Scientist: The target is a DUF4180 domain-containing protein, with this sequence: MPDVVRTRHGATVLMCAEDGPPITDEQSAVDLIGTLWGQDVRWLVLPVARLSEDFLVLRTRVAGAVVQKFQQYGFAVAVVGDITEQVAASTALRDFVYESNRGRQLWFVADEAELDARLSAAA

The starting design is an 88-residue minibinder: SMTADELYSALSQYYFKNMFLYYDIKEDQDLGLGSKAEIAELKRKYYYAKRQAGYFARRLLAHPDITPDQREQADNMRRMMNRANVDN

This is the structural model for those sequences.
Amino acid sequence: MPDVVRTRHGATVLMCAEDGPPITDEQSAVDLIGTLWGQDVRWLVLPVARLSEDFLVLRTRVAGAVVQKFQQYGFAVAVVGDITEQVAASTALRDFVYESNRGRQLWFVADEAELDARLSAAA
Amino acid sequence: SMTADELYSALSQYYFKNMFLYYDIKEDQDLGLGSKAEIAELKRKYYYAKRQAGYFARRLLAHPDITPDQREQADNMRRMMNRANVDN
């Protein structure tokens, strides 16, 4: 499945496919950004399956490297999928997810319905 | 001079840098990882990011072209940073 640019609730978003190249580090983030040349995308919507397992382990610093690279290019990020097990295993991740979801730059949502609710509220 | 959008971008970048450093430091402390020197260096970066985010937040909040959304987000980021501290 290709990655697809959509307009959802007035925001231009890149809906990333689960089976695309994994986002594992700064370079893979840059590679994704490179596919968006000339497009006015605000949100990158990344399924959990598209991310390395290390992304959800804060001490690996993968999330920091990836998210900061996207921010440097003006993108907000929404991670879509079930992270219940990871959150249950790490107090740091749980608290981080809670704090990130209170802003408008990095969201962790269970499904596309929750994504749409947040995009609508942010519009 | 910086526009409101540029100030908001700078604020957001330093805010997230500060937040990632907070959790890096807390997990290293909780797991007994990292030398005293390594943790001290992370704390210097953490406090620098916090000061920069505060600086850009105040400039943004005083900017004549600030949007209501930018104001809400700047206030939220300041509240979140004020609640968190690696030395507690």
């Amino acid at each position: 499945m290709p990655d697809v640019v959509r307009t959802r609730h007035g925001a231009t978003v890149l809906m990333c496919a689960e089976d695309g190249p994994p986002i594992t580090d700064e370079q893979s983030a840059v590679d994704l950004i490179g596919t968006l040349w000339g497009q006015d995308v605000r949100w990158l919507v990344l399924p959990v399956a598209r991310l390395s397992e290390d992304f959800l382990v804060l001490r690996t610093r993968v999330a920091g490297a990836v998210v900061q690279k996207f921010q440097q290019y003006g993108f907000a990020v929404a991670v879509v999928g079930d992270i219940t097990e990871q959150v249950a295993a790490s107090t740091a991740l749980r608290d981080f997810v809670y704090e990130s979801n209170r802003g408008r730059q990095l969201w962790f949502v269970a499904d596309e319905a929750e994504l749409d609710a947040r995009l609508s509220a942010a519009a | 001079s910086m526009t409101a959008d540029e100030l908001y971008s700078a604020l957001s970048q330093y805010y997230f840098k500060n937040m990632f450093l907070y959790y890096d430091i807390k997990e290293d402390q909780d797991l007994g990882l990292g030398s005293k020197a390594e943790i001290a260096e992370l704390k210097r970066k953490y406090y620098y990011a916090k000061r920069q985010a505060g600086y850009f937040a105040r400039r943004l909040l005083a900017h004549p072209d600030i949007t209501p959304d930018q104001r809400e987000q700047a206030d939220n980021m300041r509240r979140m940073m004020n609640r968190a501290n690696v030395d507690n």

How does it sit on the target?

Colleague: All structures and outcomes here are computed predictions, not measurements. The binder's first helix supplies most of the interface. Its F16 lies against target Q71, Q105 and L106, while its M19, F20 and Y23 gather around target F96. Further along, its D24 and D28 form salt bridges with target R61. From the third helix, D69 pairs with target R104, Q73 rests on target G103 and R104, and M80 meets target E99.

Scientist: What does K45→M do in the binder's second helix?

Colleague: The modelled interaction gets stronger, and this mutant becomes the baseline, the design that further mutations build on. Neither lysine nor methionine keeps steady contact with the target here, so the contacts don't explain the gain.

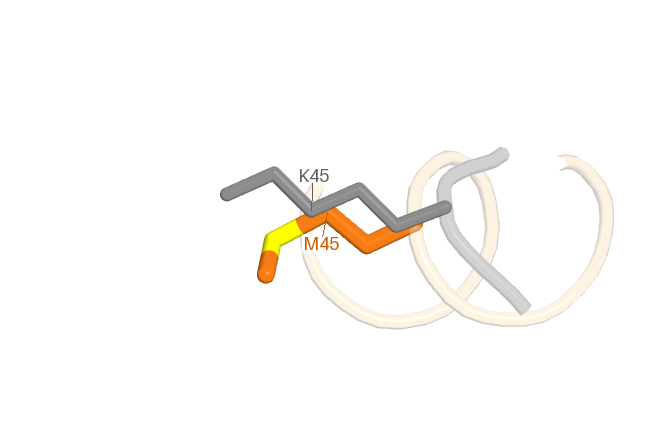
K45→M, with no target residue near enough to draw; close-ups show the old side chain in gray, the new in orange and target residues in blue. The close-ups each come from a single predicted structure, whose polar contacts are dashed; some don't hold up in repeat predictions, and the text doesn't count them.

Scientist: And L42→W, in the same helix?

Colleague: It weakens the modelled interaction, so leucine stays. Leucine only grazes target R61, whereas tryptophan presses against it, and binder Y15 and M19 lose their contacts with target E99. The bulky ring may shift how the binder sits.

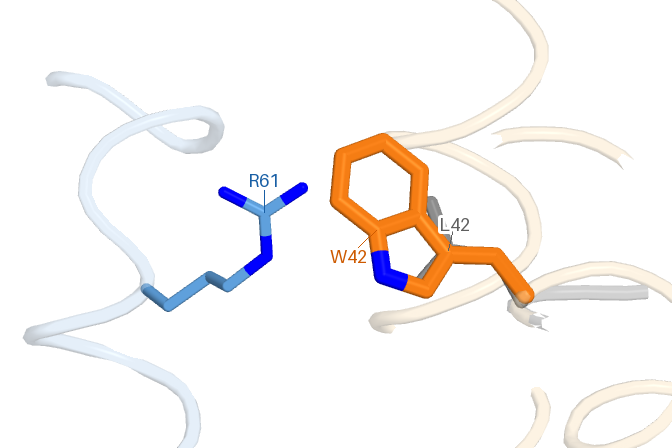
L42→W beside target R61.

Scientist: What about K17→Q + I66→M?

Colleague: The modelled interaction is about the same, and the baseline stands. Binder position 17, in the first helix, just brushes target Q68 with either side chain. Position 66, in a binder loop, has no lasting target contact before or after.

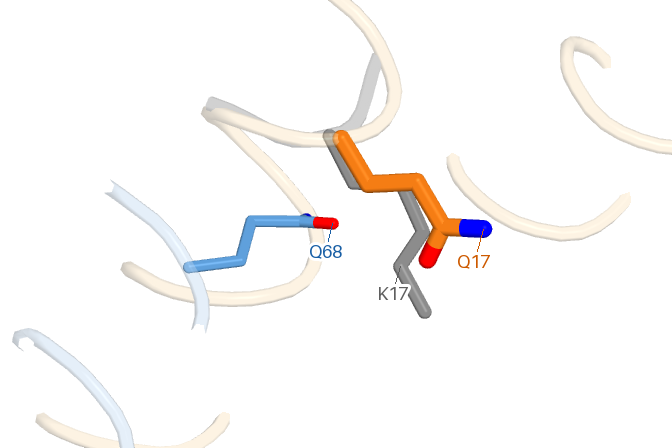
K17→Q beside target Q68.

Scientist: How does Y8→Q + Y23→T fare, both in the first helix?

Colleague: The modelled interaction gets much weaker, and the pair is dropped. Binder Y23 spans target L58, A92, D95 and F96 and hydrogen-bonds to target E99; the short threonine reaches only L58 and F96. Binder position 8 is marginal either way, skimming target Q105. That makes the lost ring at 23 the likelier cause, though this mutant doesn't separate the two.

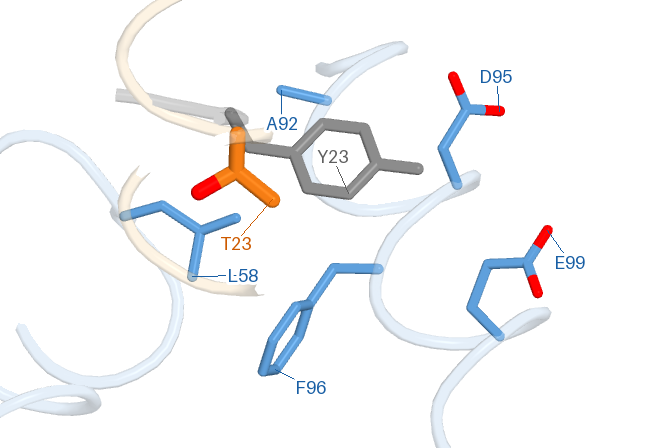
Y23→T with target L58, A92, D95, F96 and E99.

Scientist: What happens with K17→T + M19→W?

Colleague: This pair greatly weakens the modelled interaction and isn't kept. Binder T17 gains a hydrogen bond to target Q68, and W19 meets target F96 and E99 as methionine does. However, binder S12 comes away from target Q105, and binder Q13 from target Q71. Tryptophan may be too large, or threonine may suit the helix poorly; either could unsettle it.

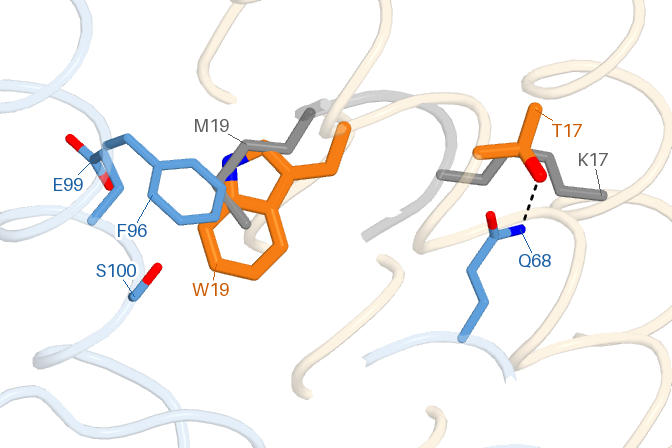
K17→T + M19→W with target Q68, F96, E99 and S100.

Scientist: And Q73→N, in the third helix?

Colleague: The modelled interaction is far weaker, so glutamine remains. It fits against the target loop at G103 and R104, while asparagine only skims target R104 and Q105. The amide is the same but the side chain is one carbon shorter, which suggests that reach matters. New salt bridges elsewhere don't make up the loss.

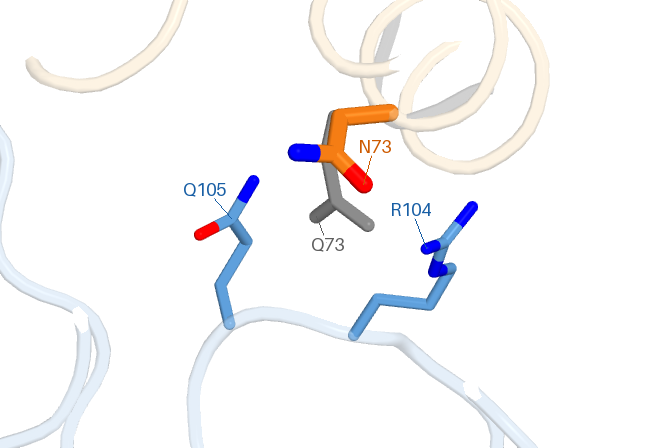
Q73→N with target R104 and Q105, the old binder superimposed on the new pose.

Scientist: What does F16→P do?

Colleague: It makes the modelled interaction much weaker and is discarded. In the baseline, the ring touches target Q71, F96, S100, Q105 and L106; proline keeps only Q71. Binder S12, Q13 and M19 also lose contacts. Proline lacks the backbone hydrogen that a helix uses for bonding, so it probably distorts the first helix as well as removing the ring.

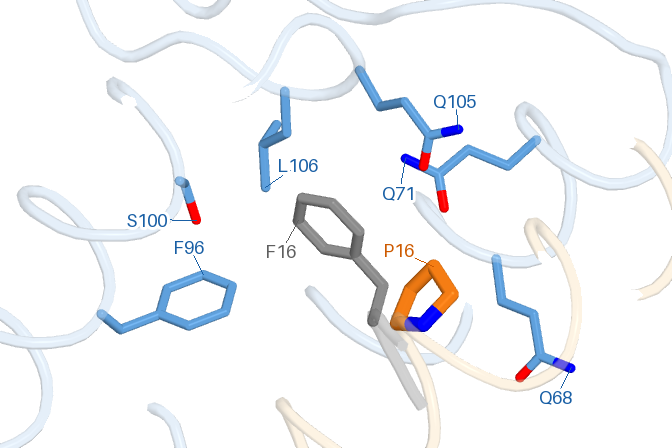
F16→P with target Q68, Q71, F96, S100, Q105 and L106.

Scientist: How about Y23→M by itself?

Colleague: The modelled interaction weakens sharply, and tyrosine stays. Methionine reaches target L58 and F96 but gives up target A92, D95 and the hydrogen bond to E99. This isolates binder position 23: a flexible hydrophobic chain apparently can't replace a broad ring with a polar tip.

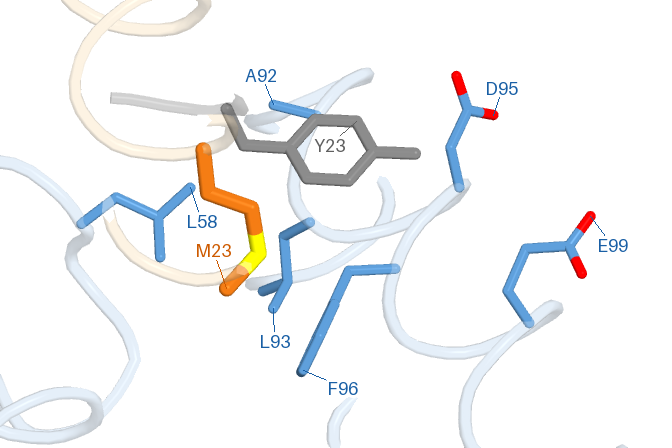
Y23→M with target L58, A92, L93, D95, F96 and E99.

Scientist: And M80→F, in the third helix?

Colleague: That strengthens the modelled interaction, so it joins K45→M in the baseline. Both side chains lie against target E99, but now binder R83 forms a salt bridge with that glutamate, while binder Y15 loses its hydrogen bond to it. The rigid ring may favor an arrangement that lets the charges pair.

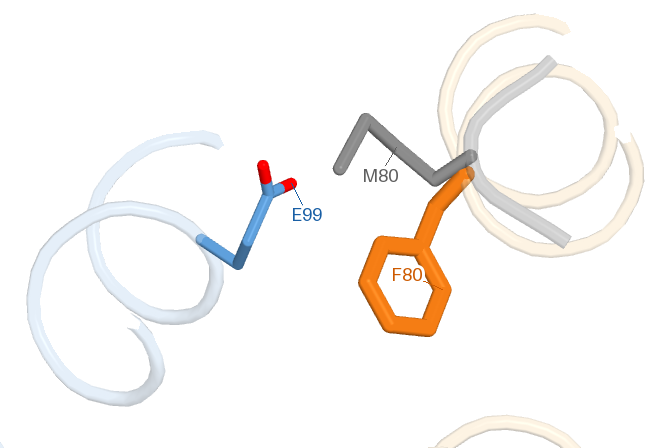
M80→F beside target E99.

Scientist: What about L33→M, in the loop after the first helix?

Colleague: The modelled interaction hardly changes, and leucine is retained. Methionine settles against target R59, which leucine only grazes, but the closer contact brings no evident benefit.

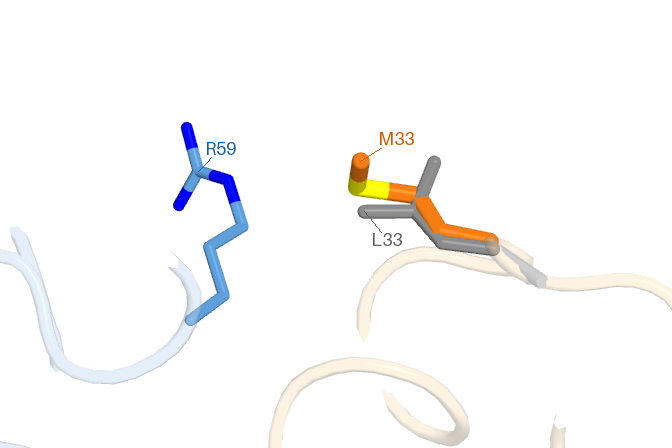
L33→M beside target R59.

Scientist: What comes of Q73→S?

Colleague: A much weaker modelled interaction, so the baseline keeps glutamine. Serine loses target G103 and R104 and finds no steady partner, while binder S12 and Q13 lose contacts with target Q71. As with asparagine, a shorter polar side chain seems unable to span the gap.

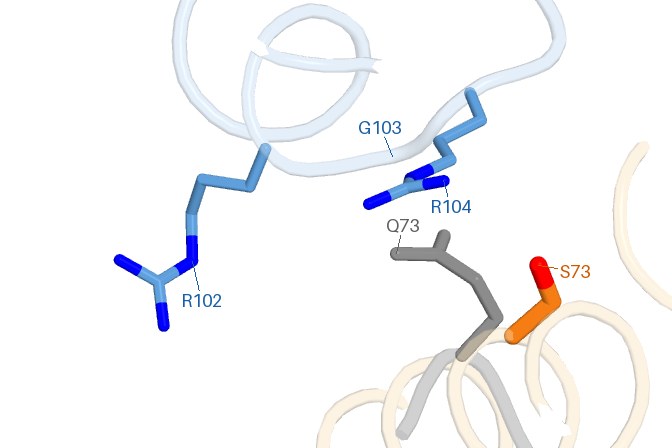
Q73→S with target R102, G103 and R104.

Scientist: How does M19→L fare?

Colleague: The modelled interaction gets stronger, and the mutation is carried forward. In this baseline, methionine rests on target F96 alone, whereas leucine also meets target E99. Leucine favors helices and is less flexible, so it may fit more neatly. Touching both residues can't be the whole explanation, since tryptophan does that too.

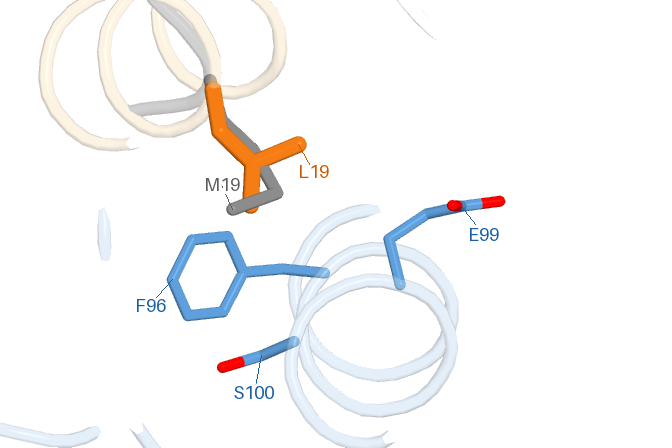
M19→L with target F96, E99 and S100.

Scientist: And Q13→Y, earlier in that helix?

Colleague: It leaves the modelled interaction about level and isn't adopted. Tyrosine trades glutamine's contact with target Q71 for target Q68 and Q72, including a backbone hydrogen bond with Q68. Meanwhile binder K17 stops leaning on that Q68, so gains and losses may cancel.

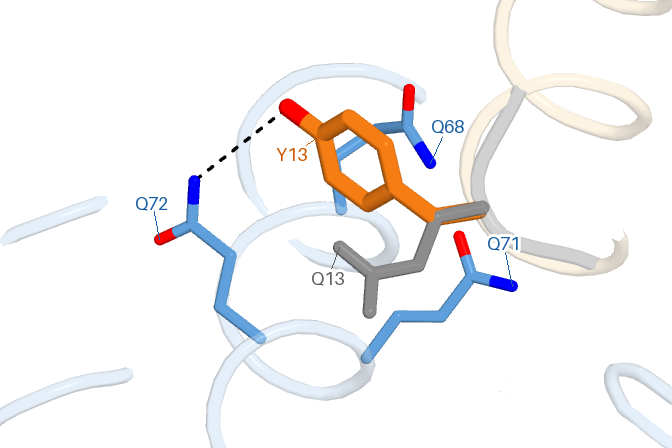
Q13→Y with target Q68, Q71 and Q72.

Scientist: What does D24→S + D28→L do?

Colleague: Together they strengthen the modelled interaction, and both enter the baseline. The aspartates' salt bridges to target R61 disappear. Instead, binder S24 hydrogen-bonds to the backbone of target L58, and binder L28 lies along target R59. Binder E27 also gains contact with that arginine and hydrogen bonds to the target backbone at L58 and R59. Thinning the acidic cluster may let this end of the first helix fit more closely, though neither mutation can be credited alone.

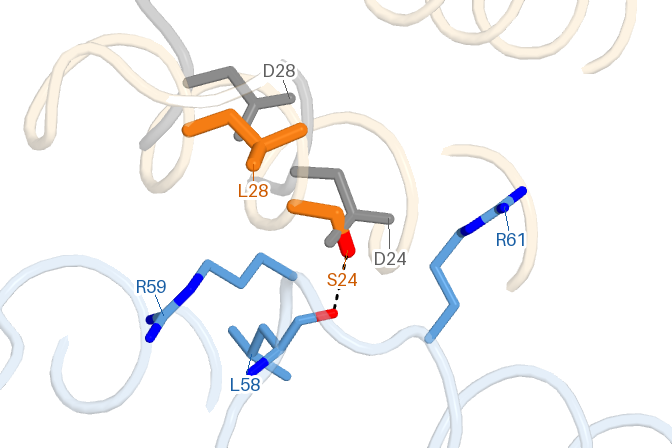
D24→S + D28→L with target L58, R59 and R61.

Scientist: What about N76→R + R78→Q, in the third helix?

Colleague: The modelled interaction is essentially unchanged, so neither is kept. Binder N76 hydrogen-bonds to target R102. Arginine bonds to that residue's backbone and forms a salt bridge with target E99, but it also brings a positive charge close to R102, and binder Q73 loses target G103. These effects may offset each other. Binder position 78 has no steady target contact in either form.

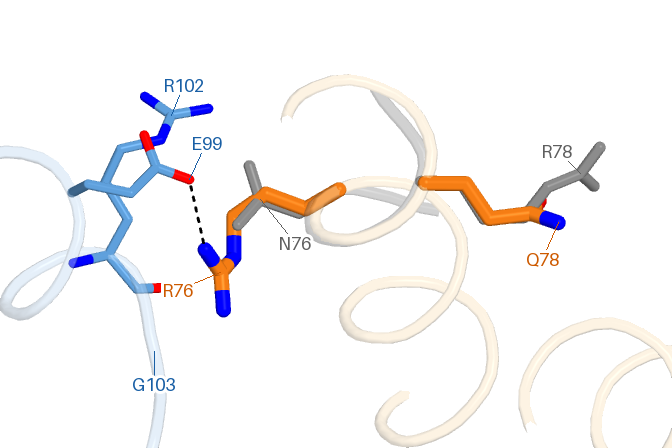
N76→R + R78→Q with target E99, R102 and G103.

Scientist: And K17→D + S24→E?

Colleague: There is little difference in the modelled interaction, and the baseline holds. Binder position 17 hydrogen-bonds with target Q68 before and after. At binder position 24, glutamate gives up serine's bond to the target L58 backbone, rests against L58 and R61, and forms a salt bridge with the latter. An acid there is thus tolerated, at least in this pairing.

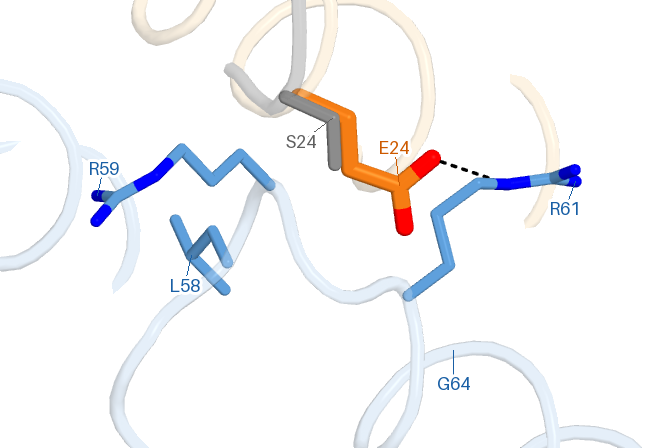
S24→E with target L58, R59, R61 and G64.

Scientist: How does L19→V + L28→D compare?

Colleague: The modelled interaction stays about as strong, and both leucines remain. Valine still meets target F96 and E99, while aspartate replaces leucine's contact with target R59 by a salt bridge. Binder F16 shifts from target S100 and Q105 toward G64 and V67. Arginine offers both a hydrocarbon stem and a charged tip, which may explain why either partner serves.

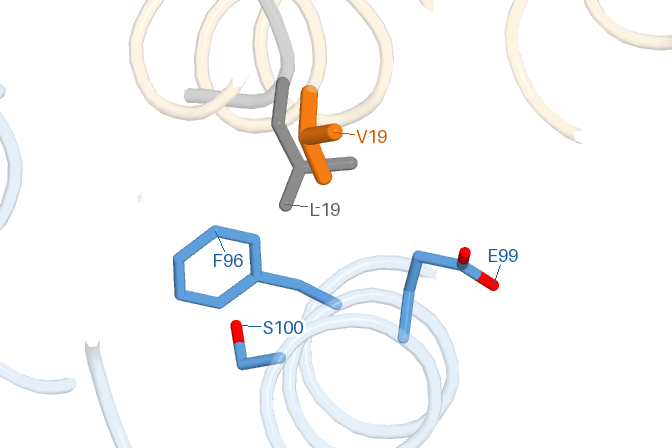
L19→V with target F96, E99 and S100.

Scientist: What does G54→R do in the second helix?

Colleague: It has no appreciable effect on the modelled interaction and is left out. Neither glycine nor arginine makes a sustained target contact from there.

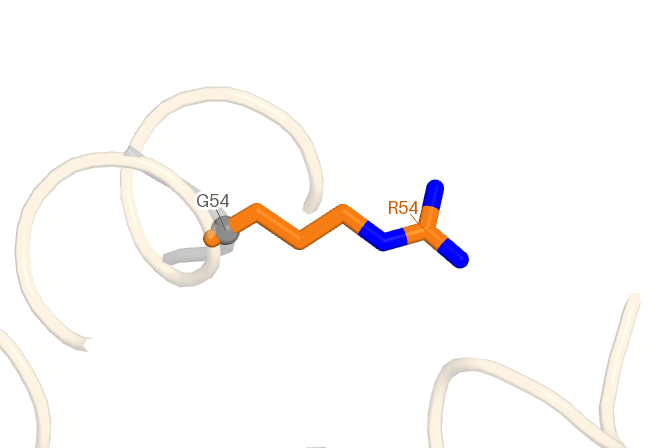
G54→R, with no target residue near enough to draw.

Scientist: Which design comes out best overall?

Colleague: The one carrying M19→L + D24→S + D28→L + K45→M + M80→F. Its modelled interaction is far stronger than the starting design's, and its interface is predicted with confidence.

Its sequence is: SMTADELYSALSQYYFKNLFLYYSIKELQDLGLGSKAEIAELKRMYYYAKRQAGYFARRLLAHPDITPDQREQADNMRRFMNRANVDN

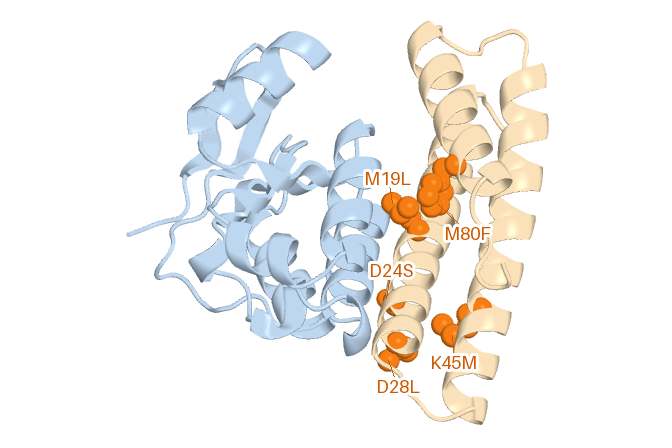
The final complex, with the target in pale blue, the binder in pale orange and side chains that differ from the start as orange spheres.

Scientist: So what does this target want from a binder?

Colleague: The predictions favor a helix with a largely aromatic face. Binder F16 sits by target Q105 and L106, F20 covers target L58, A63, G64, V67 and F96, and Y23 spans target A92 to E99, although no mutant tests F20. Beside them, a compact hydrophobic residue such as leucine suits binder position 19.

Near target L58 and R59, they favor binder S24 and L28, with E27 bonding to the target backbone, though paired mutants with an acid at 24 or 28 do about as well. On the third helix, they favor glutamine at 73 to reach the target loop at G103 and R104, and phenylalanine at 80 against target E99, with binder R83 supplying a salt bridge. Methionine at binder position 45 also helps, for no reason visible in the contacts.

The predictions argue against proline at binder position 16, losing the ring at 23, shortening 73, and tryptophan at 42 or possibly 19. Extra contacts at the edges don't by themselves make the modelled interaction stronger.